Mutations in a minibinder against a Planctomycetaceae DUF4314 domain

A phenylalanine in a surface loop marks this site on the DUF4314 domain-containing protein from Planctomycetaceae. Leucines share its loop, and the neighboring strands carry a mixture of hydrophobic and charged side chains.

The target sequence, which may be a single domain of the protein: MAGKTLTKLTAGTKVRVKDGTPLPEFPDTDCGGWTGEIMEHIGKKSSPRYVLQWDDNTVAQFDEEYIAQCEEKKLFHLMACFEAEELEVAE

The starting minibinder, 89 residues long: SIIEELAEYLEELQSLAFDFKYAPPSEEEKKLKEYVRKRKKLEKLVEEADEKDPENSDIYDRFKFRIKNTKYGILYLIKDKPKLLKILN

Predicted complex (target, then binder):
Amino acid sequence: MAGKTLTKLTAGTKVRVKDGTPLPEFPDTDCGGWTGEIMEHIGKKSSPRYVLQWDDNTVAQFDEEYIAQCEEKKLFHLMACFEAEELEVAE
Amino acid sequence: SIIEELAEYLEELQSLAFDFKYAPPSEEEKKLKEYVRKRKKLEKLVEEADEKDPENSDIYDRFKFRIKNTKYGILYLIKDKPKLLKILN
């Protein structure tokens, strides 16, 4: 099945998380409206997932609690991963 | 199960990356080499599991992301250190 290829979300593409999307590693956090840049993709071509790095505007709104939660799970807080359907291209 | 084993290896890898963040300079090369060895082994094991068990590809994709998360976290810390960058690859 080639219907959901990654051709529109290449590395360097600026994206925004769609409204109402829970953050995958912290499902109680709604990250709708957060913005970043596509770094690469993983997974099958029929169901790709996109690794993105948050931009400075998004990181500036992170509070100490969120950063502490990332450290508690030993996660680098500048990166997250989403399905194509959870993202939209941004300027 | 293989998923539980991979999750344990992944937790170990994340701990190594976290330990590297706070390593003294004299231990950086040694800790980084250990991290790289375990990362490459885990990457291979996750790919093999995904190939044999595609029904759980969503779980294996989450493992792949968490592995990349450790690599990007280290890269962010060592971007100005060419010797360590060479080891990370």

All structures here were predicted, and each verdict on binding came from scoring their interfaces, with nothing measured.

In the starting model, helix 3 of the binder laid Phe65, Asn69, Tyr72 and Tyr76 against a largely hydrophobic surface that included target Val51, Phe76 and Met79. Binder Asp61 and Lys68 formed salt bridges with target Arg49 and Glu40, respectively, while helix 1 met target Glu71, Lys73 and Lys74. Each round mutated the best design so far.

In round 1, Phe65Val/Asn69Ser left predicted binding essentially unchanged. Valine kept target Val51 and Cys81 but traded Met79 and Ala80 for Ile42 and Arg49, while serine lost the hydrogen bond to the backbone of target Phe76. Binder Gln14 also lost its contacts, but binder Ala17 and Phe18 settled against target Phe76, which may have compensated. Neither mutation was kept.

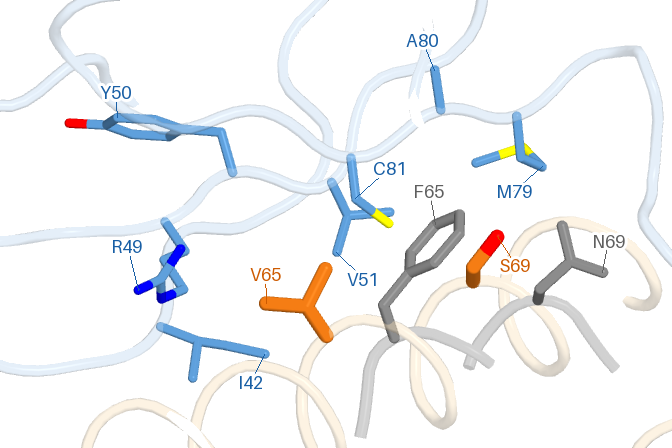
Phe65Val/Asn69Ser, with old side chains in gray, new ones in orange, and target residues including Ile42, Val51, Met79 and Cys81 in blue. Here and below, any dashes link polar atoms that lie close in one sampled model; the text follows the consensus of the predictions, so the two can differ.

Tyr76Phe, in round 2, was predicted to be neutral and was not retained. Either ring on helix 3 rested against target Phe76 and Leu78, suggesting that the hydroxyl added little.

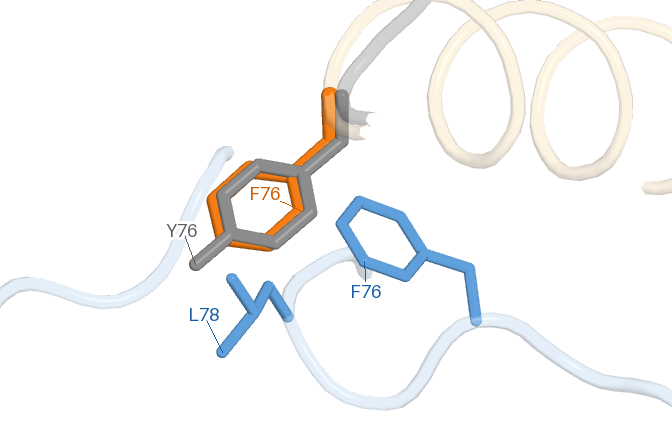
Binder Tyr76Phe beside target Phe76 and Leu78.

Round 3 tried Lys21Ala/Asn69Pro, and predicted binding was greatly reduced. Binder Lys21 had paired with target Glu71, and binder Asn69 had bonded to the backbone of target Phe76, but the variant could not be placed reliably. Proline lacks the amide hydrogen that a helix needs and may have distorted helix 3, although its effect was not separated from that of the alanine.

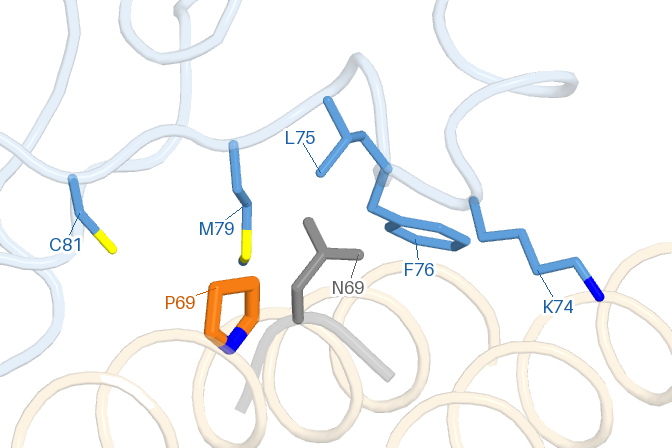
Asn69Pro near target Leu75, Phe76 and Met79.

The round 4 variant, Phe18Leu/Asp61Ala, scored below the starting design. Leucine on helix 1 still reached target Lys74 but no longer Glu71, and alanine on helix 3 gave up the salt bridge to target Arg49. Binder Asp58 took over that pairing, yet binder Gln14 lost its hydrogen bonds and binder Lys21 its salt bridge. The cost could have arisen on either helix.

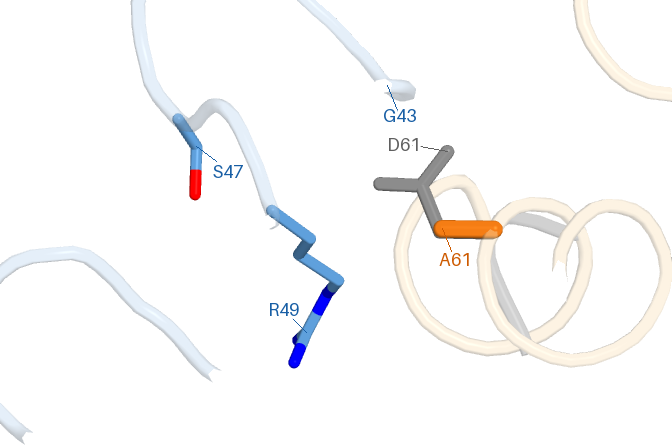
Asp61Ala with target Gly43, Ser47 and Arg49.

With Lys44Arg in round 5, predicted binding was about the same, and lysine stayed. This position on binder helix 2 made no lasting contact with the target as either residue, and the exchange preserved its positive charge.

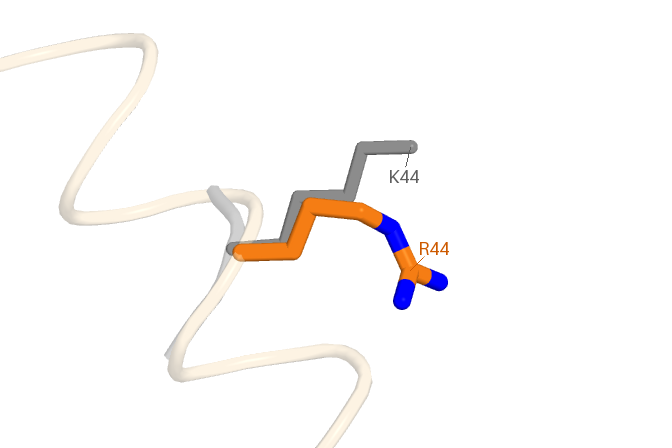
Binder Lys44Arg, with no target residue near enough to draw.

Gln14Arg/Ala23Val scored level with the starting design in round 6 and was set aside. On helix 1, glutamine had hydrogen bonded to the backbones of target Lys73 and Lys74, whereas arginine held only Lys73. Binder position 23, in a loop, stayed clear of the target. Contacts shifted elsewhere, including loss of the salt bridge from binder Lys21, with little net effect.

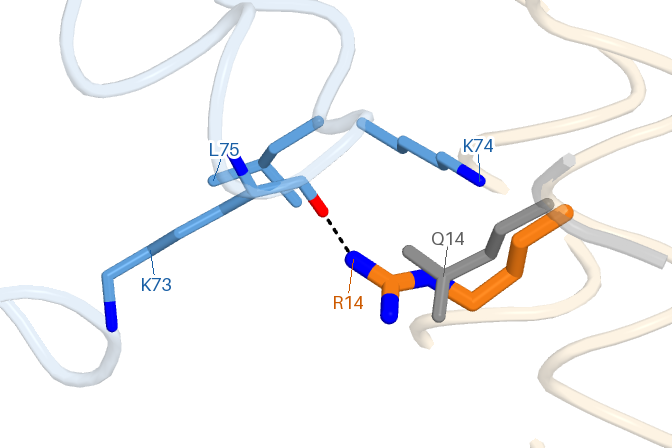
Gln14Arg alongside target Lys73, Lys74 and Leu75.

Round 7 brought Arg62Lys, which was computed to be neutral and was not adopted. The arginine on helix 3 only grazed target Glu25 and the lysine found no steady partner, so there was probably little to lose.

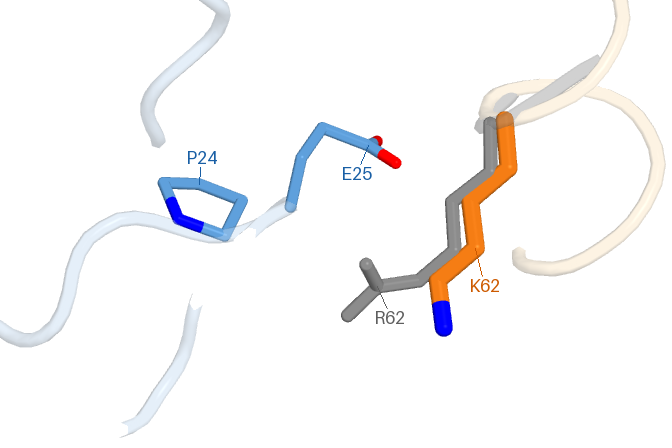
Arg62Lys near target Pro24 and Glu25.

In round 8, Phe65Trp improved predicted binding. Tryptophan preserved the packing against target Val51, Met79, Ala80 and Cys81 and added a hydrogen bond to target Glu25. An indole offers both a broad nonpolar face and an NH donor, which plausibly suited a hydrophobic patch with an acidic neighbor. Binder Asp61 lost its packing against target Arg49 but kept the salt bridge. This variant became the best design so far.

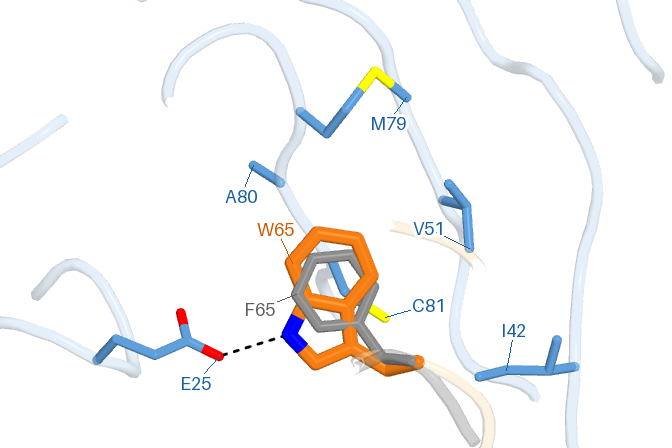
Phe65Trp among target Glu25, Val51, Met79, Ala80 and Cys81.

Round 9 applied Gln14Arg alone to the Trp65 design, where it was predicted to be deleterious. Arginine still lay against target Lys74 but lacked glutamine's hydrogen bond to that backbone, and binder Tyr72 slipped off target Met39. In round 6 arginine had retained a backbone bond, which might explain why it was tolerated there, though the binders also differed at positions 23 and 65.

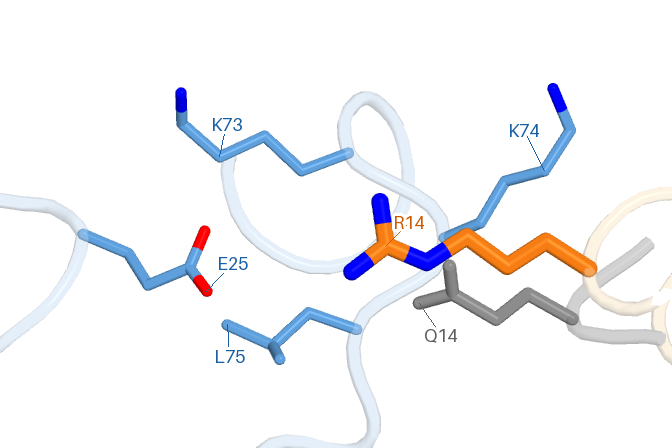
Gln14Arg with target Glu25, Lys73, Lys74 and Leu75.

Asp61Tyr/Gly73Tyr, in round 10, made no appreciable difference to predicted binding. Binder Tyr61 replaced the salt bridge with packing against target Gly43 and Arg49 and a hydrogen bond to the backbone of target Lys44, while binder Asp58 picked up the charge pairing. Further along helix 3, Tyr73 leaned on target Phe76, which glycine had scarcely reached. Gains and losses may have cancelled, and the pair was not carried forward.

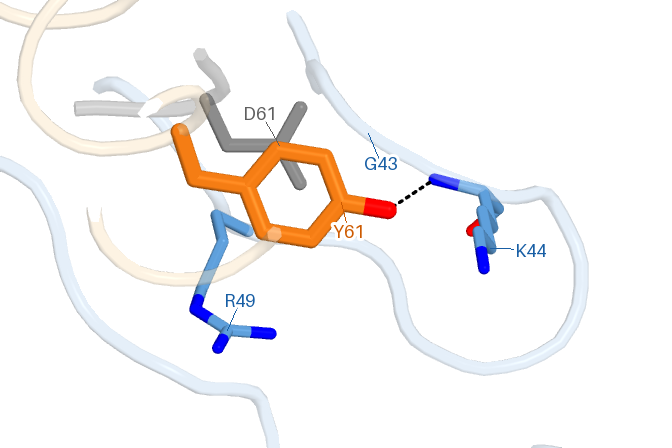
Asp61Tyr beside target Gly43, Lys44 and Arg49.

Asn69Trp was computed to be strongly unfavorable in round 11. The new side chain kept asparagine's contacts with target Leu75 and Phe76, including a backbone hydrogen bond, and also reached target Glu25, Met79 and Ala80. However, binder Trp65 lost its bond to Glu25, and binder Gln14 let go of target Lys74. A second indole one turn from Trp65 may have crowded the site, disturbing interactions worth more than those it added.

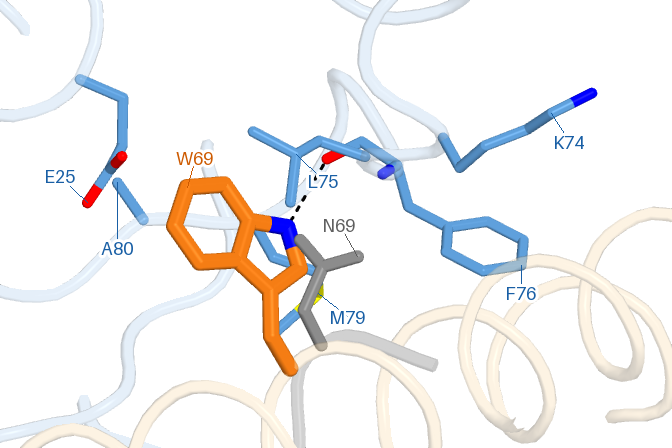
Asn69Trp among target Glu25, Leu75, Phe76, Met79 and Ala80.

In round 12, Ala17Val reduced predicted binding. In the Trp65 design this alanine on helix 1 touched target Phe76. Valine, though larger, made no stable contact, and binder Gln14 lost its bond to the backbone of target Lys74. The branched side chain perhaps kept the helix from sitting close.

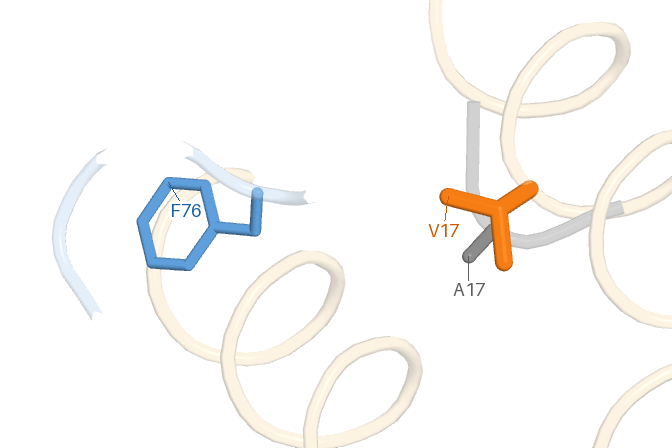
Ala17Val next to target Phe76.

Leu77Pro, the round 13 mutation, scored far below the best design so far. Leucine had only brushed target Phe76, yet with proline no trustworthy complex emerged. Damage to helix 3 seemed a likelier cause than loss of so light a contact.

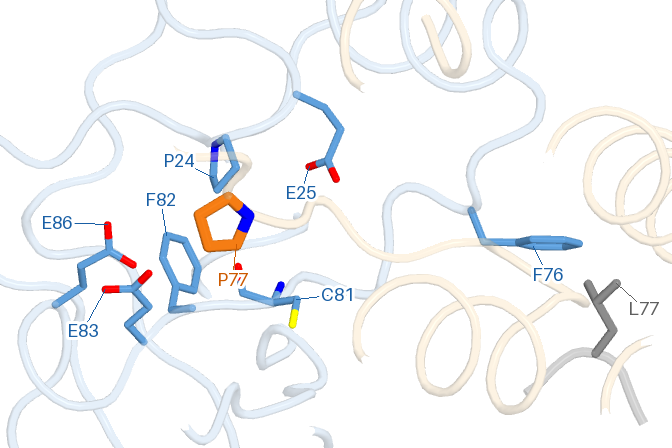
Leu77Pro laid onto the earlier design's pose, with target residues including Glu25, Phe76 and Cys81.

Round 14 combined Lys64Met/Gly73Tyr, and the pair was predicted to be beneficial. Both helix 3 positions went from marginal contact to packing, Met64 against target Ile42 and Tyr73 against target Phe76. Binder Arg66 gained a hydrogen bond to the backbone of target Lys73 and binder Asp61 packed against target Arg49 again, while binder Gln14 lost its backbone bond. Covering more nonpolar surface probably helped, but neither mutation could be credited alone, particularly as Gly73Tyr had been part of a neutral pair in round 10. Both joined Trp65 in the best design so far.

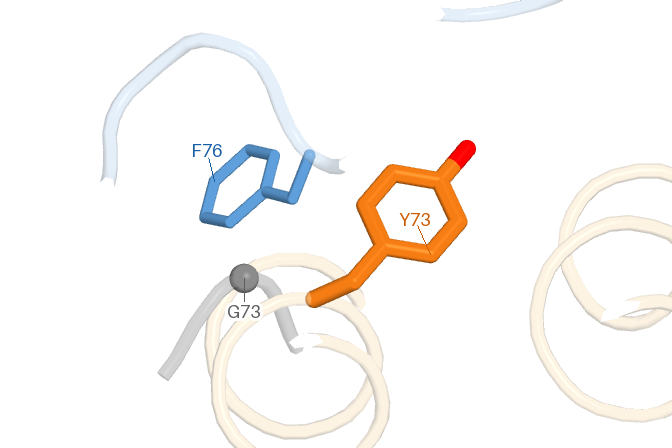
Gly73Tyr beside target Phe76.

Phe18Leu/Tyr22Lys was inferior by the score in round 15. Binder Phe18 had spanned target Lys74, Leu75 and Phe76, whereas leucine reached only Lys74. Lysine at binder position 22 lost tyrosine's faint contact with target Glu71. The salt bridge from binder Lys21 also disappeared, although one formed between binder Glu11 and target Lys74. Together with round 4, this suggested a preference for the ring at position 18, but Phe18Leu was never tested alone.

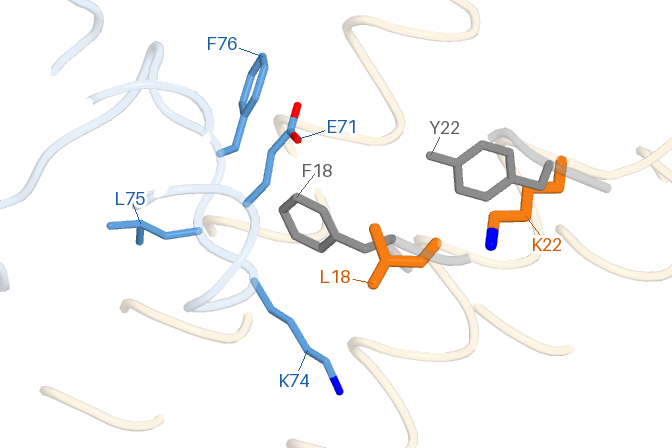
Phe18Leu/Tyr22Lys with target Glu71, Lys74, Leu75 and Phe76.

In round 16, Tyr73Ser was computed to be unfavorable. Serine still touched target Phe76, but binder Phe18 came away from target Leu75 and Phe76, and binder Arg66 lost its backbone bond even as Gln14 regained its own. This single change supported a role for the tyrosine, perhaps in steadying the target loop against both helices.

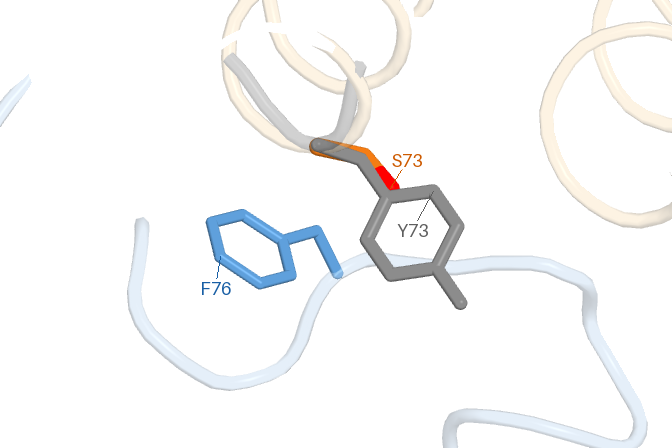
Tyr73Ser next to target Phe76.

With Asp61Trp/Tyr72Met in round 17, predicted binding was sharply reduced. Tryptophan lay against target Ile42 and Gly43 in place of the salt bridge to Arg49. Methionine kept target Met39, Phe76 and Met79 but lost Val51 and Glu40, including the hydrogen bond to the latter. Since replacing Asp61 had been tolerated in round 10, the loss of Tyr72 was a plausible cause, though the bulky tryptophan could also have contributed.

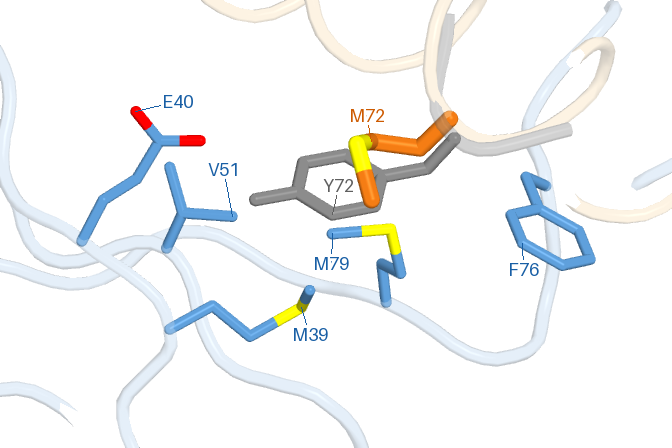
Tyr72Met among target Met39, Glu40, Val51, Phe76 and Met79.

The best design overall came from round 14, carried Lys64Met/Phe65Trp/Gly73Tyr, and scored above the start with a confidently predicted interface. Its sequence: SIIEELAEYLEELQSLAFDFKYAPPSEEEKKLKEYVRKRKKLEKLVEEADEKDPENSDIYDRFMWRIKNTKYYILYLIKDKPKLLKILN

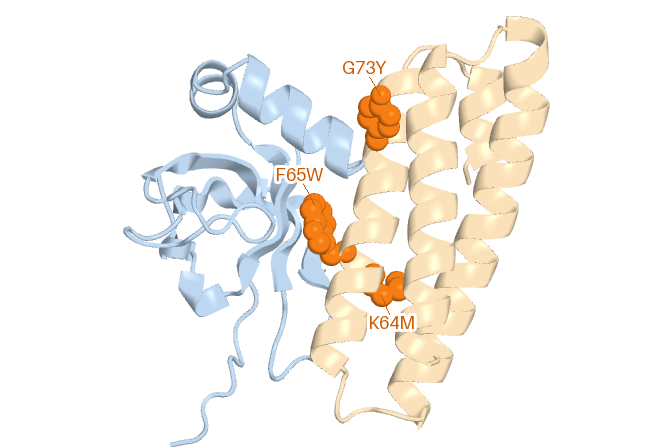
The final complex, with the target in pale blue, the binder in pale orange, and the side chains from Lys64Met/Phe65Trp/Gly73Tyr as orange spheres.

The predictions favored a binder that surrounded target Phe76 with aromatic side chains, at binder positions 18, 72, 73 and 76, with phenylalanine serving as well as tyrosine at the last. At binder position 65 they preferred tryptophan, which covered the patch around target Val51 and Met79 while bonding to Glu25. The favored design also set Met64 against target Ile42, bonded a compact Asn69 to the backbone of target Phe76, and bonded Tyr72 to target Glu40. Binder Lys21, Asp61 and Lys68 complemented the charges of target Glu71, Arg49 and Glu40, although no round isolated their value. The models argued against proline in helix 3, tryptophan at 69, valine in place of the small Ala17, serine in place of Tyr73 and, with Trp65 present, arginine at 14. Less certainly, because the evidence came from paired mutations, they also disfavored giving up the rings at binder positions 18 and 72.